Nanobody variants against the bromodomain of human bromodomain testis-specific protein

A bromodomain recognises acetylated lysine in a largely hydrophobic pocket formed by loops at one end of a helical bundle. A binder at such a site must cover nonpolar surface while accommodating the polar side chains and exposed backbone around it, which are costly to strip of water without a replacement partner. The target here is a bromodomain of human bromodomain testis-specific protein, and the binder is a nanobody of 123 residues.

Target sequence: RLTNQLQYLQKVVLKDLWKHSFSWPFQRPVDAVKLQLPDYYTIIKNPMDLNTIKKRLENKYYAKASECIEDFNTMFSNCYLYNKPGDDIVLMAQALEKLFMQKLSQM

Starting nanobody: QVQLVETGGGLVQPGGSLRLSCTASGFTVRDYFMNWVRQAPGKGLEWLSRIFQNDDLTKYADSVKGRFTISRDNAKNTLYLQMNSLQPDDTAVYFCARSTQYGPVYRPEFDSWGQGTQVTVSS

All structures and binding effects described here are computational predictions, and none is an experimental measurement. Residues are numbered sequentially along each chain, not by an antibody scheme. Every mutation lies in one of the binder's complementarity-determining regions (CDRs), and each variant is made from and compared with the working design, the best so far. Initially this is the starting nanobody, which cannot be placed reliably on the target.

1. The interface after N54S, in CDR2, is predicted to be less stable. Neither the Asn54 nor the Ser54 binder has a dependable position on the target, so contacts cannot explain the decline. The working design keeps Asn54.

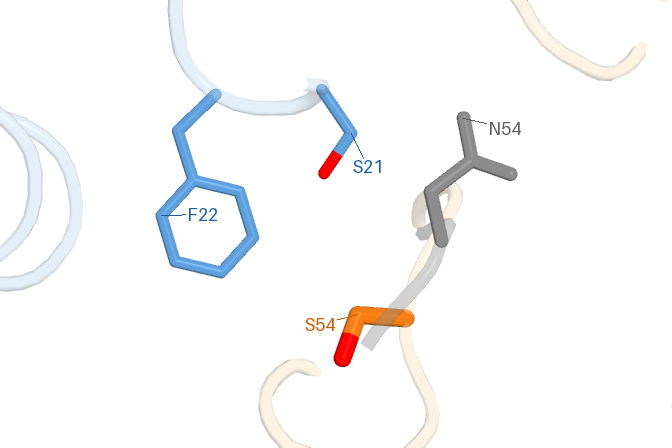
N54S is shown near target Ser21 and Phe22, with the old side chain in gray, the new one in orange and target residues in blue. Throughout, dashed lines are the polar contacts of just the one model drawn; the discussion ignores those that don't recur across predictions.

2. In the P104G variant, altered in CDR3, predicted recognition of the target is poorer. The binding geometry is again uncertain. Glycine frees a backbone that proline restrains, so a more mobile loop is a possible cause. Pro104 stays.

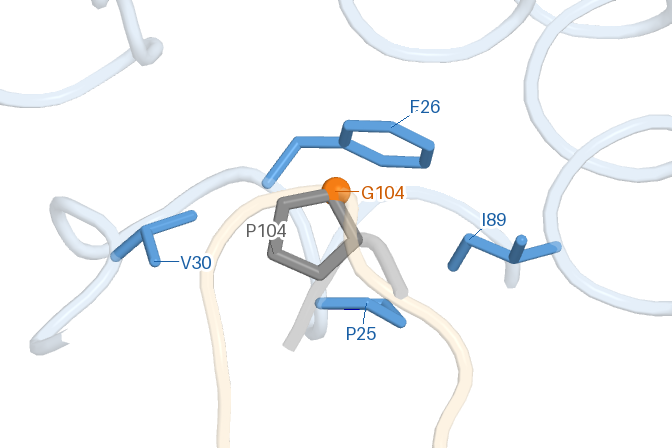
P104G is shown with target Pro25, Phe26, Val30 and Ile89.

3. In this model, Q53P in CDR2 appears to leave the nanobody no better or worse at binding. The variant can be placed on the target, with Pro53 grazing target Ser21 and Phe22, but there are no reliable Gln53 contacts for comparison. The starting nanobody remains the working design.

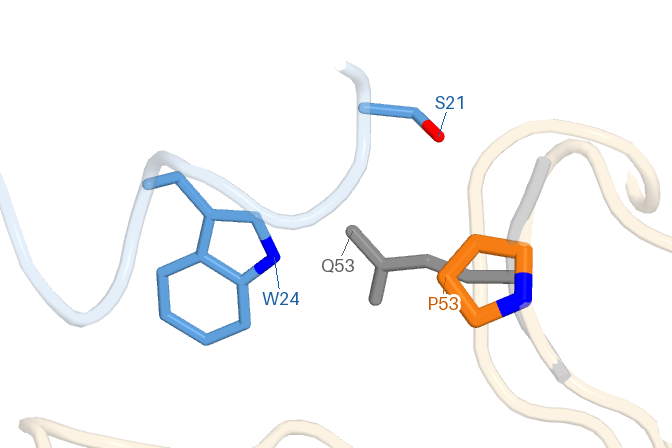
Q53P is shown with target Ser21 and Trp24.

4. In the G103A variant, computed recognition is improved over the working design. The previously uncertain complex now has a defined arrangement, in which Ala103 of CDR3 lightly touches target Pro25, Leu35 and Ile89. A methyl group suits these nonpolar neighbours, although such light contact suggests that restraint of the loop may matter as much as burial. G103A is carried forward.

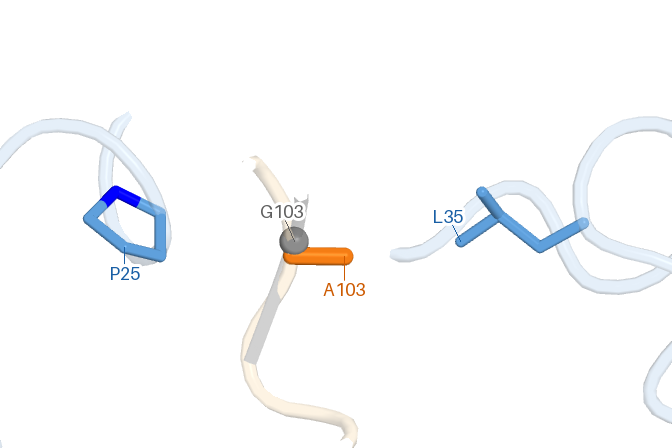
G103A is shown with target Pro25 and Leu35.

5. D55S, in CDR2, is expected to make binding neither tighter nor looser. Asp55 has no persistent target contact, whereas Ser55 rests against target Phe22. Binder Phe52 gains contact with target Leu91, and binder Asn54 shifts from target Phe22 to Ser21, but binder Leu57 and Lys59 lose their packing against target Phe22 and Leu91, respectively. These exchanges appear to cancel, and Asp55 is retained.

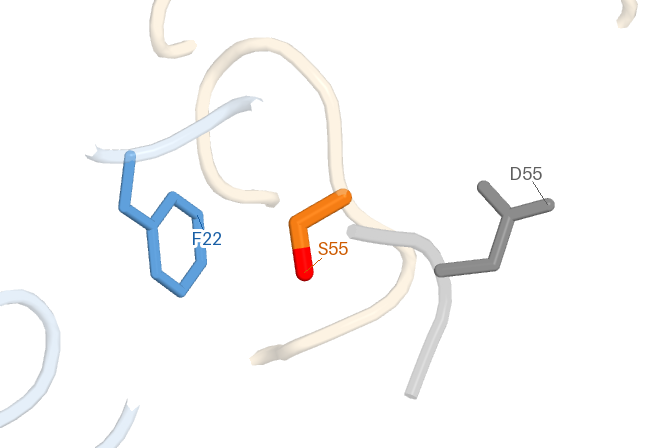
D55S is shown with target Phe22.

6. N54G probably weakens predicted affinity. Binder Asn54 lies against target Phe22, while Gly54 makes no lasting contact. Elsewhere in CDR2, Phe52 leaves target Asp88, and Lys59 loses both its salt bridge to that aspartate and its hydrogen bond to the backbone of target Gly86. Added flexibility may unsettle the wider loop, and the mutation is not adopted.

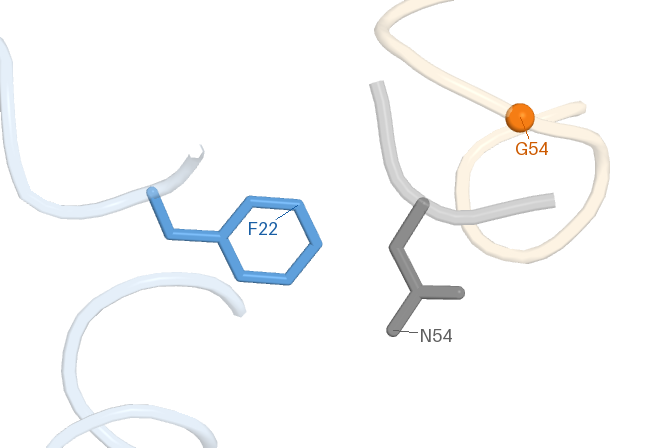
N54G is shown with target Phe22.

7. The modelled interface after Q101Y/R107Y, both in CDR3, is less stable. Tyr101 keeps the contacts of Gln101 with target Ile89 and Met92, adds Pro25 and Asp88, and makes a backbone hydrogen bond to target Trp24. Tyr107, however, only brushes Asp88, whereas Arg107 hydrogen-bonds to the backbone of target Leu35. In CDR2, Gln53 gains hydrogen bonds to target Ser21, Phe52 trades target Phe22 and Met92 for Leu91, and Arg50 stops packing against Asp88. The losses may outweigh the gains, but neither mutation can be blamed separately. Both are set aside.

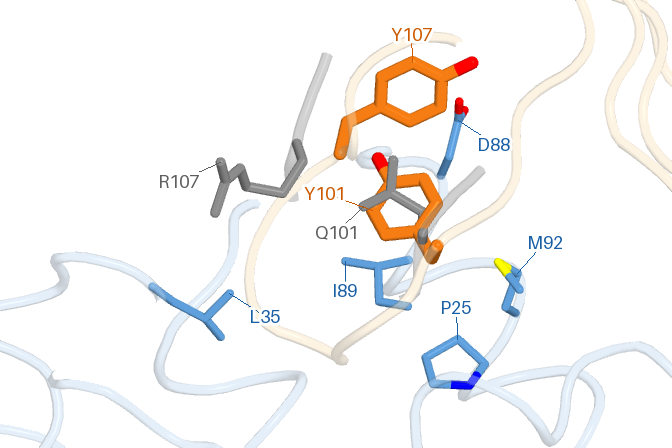
Q101Y/R107Y is shown with target Pro25, Leu35, Asp88, Ile89 and Met92.

8. In the R50N variant, predicted recognition is poorer. Arg50 of CDR2 packs against target Asp88 and forms a salt bridge with it, while the shorter, neutral Asn50 offers a hydrogen bond. Binder Phe52 also loses target Asp88 and Met92, and binder Asn54 loses target Phe22. The cost may lie in this disturbed packing more than in the lost charge. The working design is unchanged.

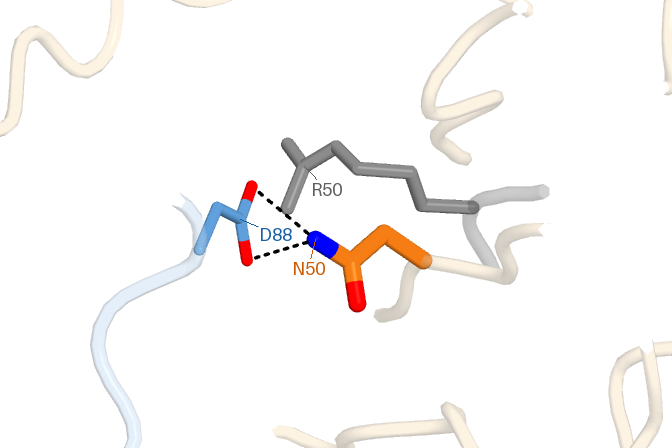
R50N is shown with target Asp88.

9. In this model, F52K/Q101Y, spanning CDR2 and CDR3, appears to leave the nanobody far worse at binding. Beforehand, Phe52 lies against target Phe22, Asp88 and Met92, and Gln101 against target Ile89 and Met92. Afterwards, no reliable complex emerges. Replacing an aromatic ring with a charged chain on a mostly nonpolar patch is a plausible cause, but Tyr101 may contribute. Neither mutation is kept.

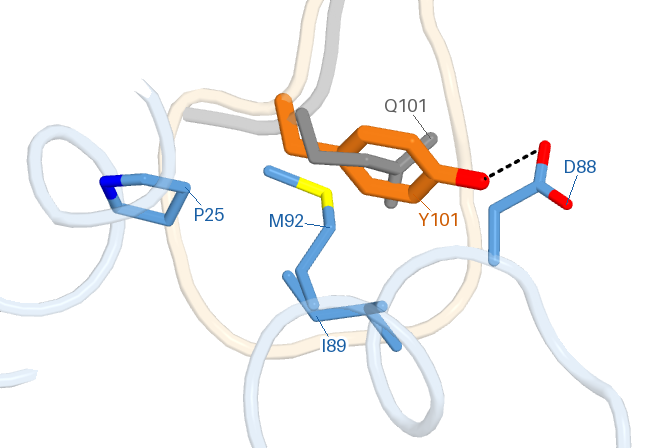
Q101Y is shown with target Pro25, Asp88, Ile89 and Met92.

10. In the Q101I variant, computed recognition is about equal to that of the working design. The nonpolar Ile101 keeps contact with target Ile89 and exchanges Met92 for Pro25. Binder Gln53 gains packing and a hydrogen bond with target Trp24, and binder Asn54 gains a backbone hydrogen bond to target Ser21. In return, binder Asn54 and Leu57 leave target Phe22, and binder Lys59 leaves target Leu91. The changes seem to balance, and Gln101 stays.

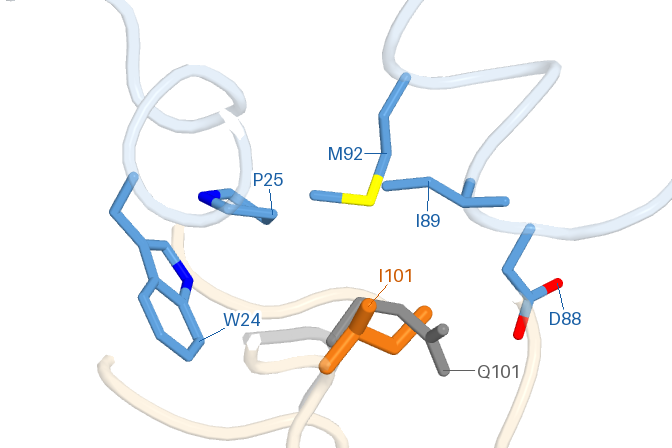
Q101I is shown with target Trp24, Pro25, Asp88, Ile89 and Met92.

11. A103F is predicted to make the nanobody a far looser binder. The light contacts of Ala103 with target Pro25, Leu35 and Ile89 give way to a complex with no dependable geometry. Although these neighbours are hydrophobic, the space among them is probably too small for a phenyl ring. Ala103 is retained.

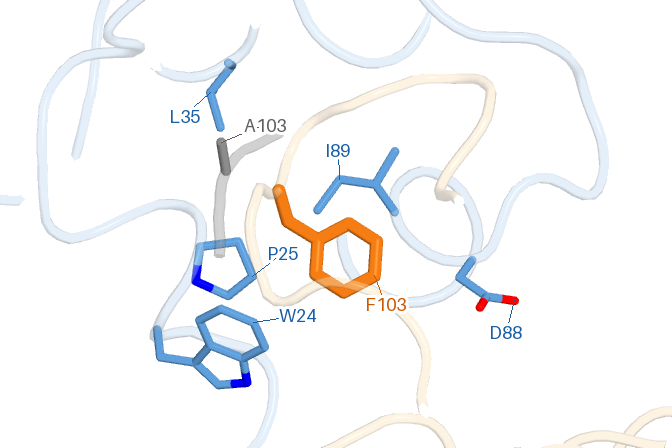
A103F is shown with target Trp24, Pro25, Leu35, Asp88 and Ile89.

12. Q53P/N54G improves predicted affinity. Pro53 keeps the faint contacts of Gln53 with target Ser21 and Phe22 but not Met92, and Gly54 merely skims Ser21 in place of the packing of Asn54 against Phe22. Binder Phe52, however, gains target Leu91. Q53P alone is neutral in the starting nanobody, and N54G alone is probably unfavourable, so the two appear to cooperate. A rigid proline followed by a flexible glycine may form a turn that seats Phe52 better. Both join Ala103 in the working design.

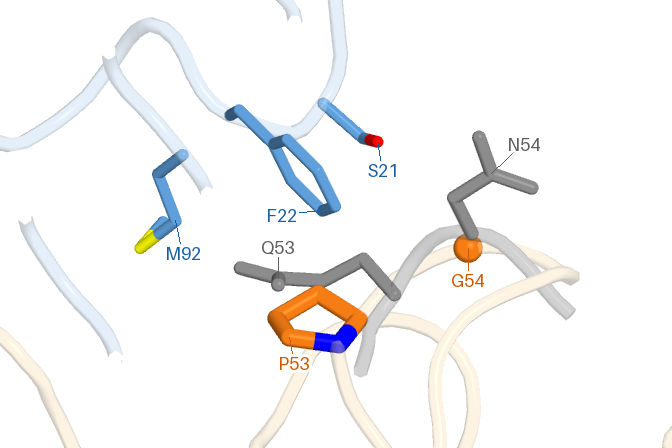
Q53P/N54G is shown with target Ser21, Phe22 and Met92.

13. The interface after P53I is computed to be less stable. Ile53 touches target Ser21 and Phe22 as lightly as Pro53 does, but binder Phe52 loses target Leu91. This is consistent with proline acting through loop shape when next to Gly54, and Pro53 is kept.

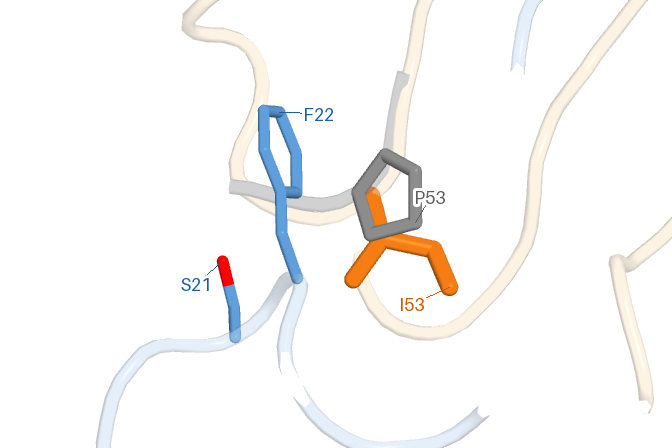
P53I is shown with target Ser21 and Phe22.

14. In the R50N variant of the present working design, predicted recognition is better. As in variant 8, a hydrogen bond replaces the salt bridge and packing with target Asp88, so the local contacts do not explain the reversal. This time, however, binder Phe52 keeps its contacts. Pro53 and Gly54 may hold CDR2 in a shape that no longer needs the arginine and better accommodates a compact amide. R50N is carried forward.

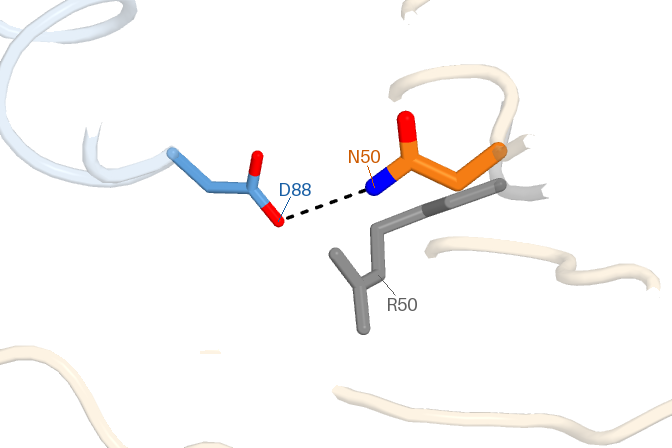
R50N is shown with target Asp88.

The best design overall is variant 14, which carries R50N/Q53P/N54G/G103A. Its predicted binding is far better than that of the starting nanobody, although confidence in its modelled interface is only moderate.

Final nanobody: QVQLVETGGGLVQPGGSLRLSCTASGFTVRDYFMNWVRQAPGKGLEWLSNIFPGDDLTKYADSVKGRFTISRDNAKNTLYLQMNSLQPDDTAVYFCARSTQYAPVYRPEFDSWGQGTQVTVSS

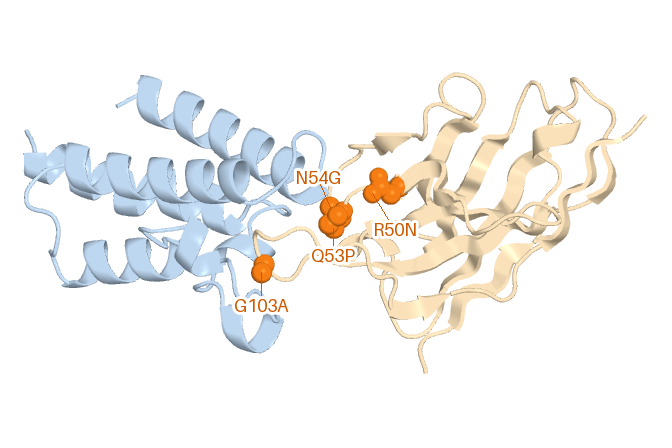
The whole final complex is shown with the target in pale blue, the binder in pale orange and the side chains that differ from the start as orange spheres.

The predictions favour a binder whose CDR3 combines nonpolar packing with backbone hydrogen bonds. Binder Pro104 lies against target Phe26, Val30 and Cys79, binder Val105 against target Leu37, Tyr40 and Tyr82, and binder Tyr106 against target Asp87 and Asp88. The backbones of Pro104 and Tyr106 bond to target Asn83, and that of binder Tyr102 to target Arg28, while binder Arg107 bonds to the backbone of target Leu35. At binder position 103, alanine is preferred to glycine or phenylalanine, whereas position 101 accepts glutamine or isoleucine.

On the neighbouring surface, the favoured design sets the aromatic binder Phe52 against target Phe22, Asp88, Leu91 and Met92. Phe33 of CDR1 also covers Asp88 and Met92, and binder Asp55 and Leu57 cover Phe22. The charge of target Asp88 is met by a salt bridge from binder Lys59 and a hydrogen bond from binder Asn50, which is preferred to arginine only with Pro53 and Gly54 in place. The predictions disfavour bulk at binder position 103, glycine at 104, serine or probably glycine at 54 beside Gln53, and isoleucine in place of Pro53. They also disfavour lysine at 52 and tyrosine at 107, although each is examined only together with Tyr101.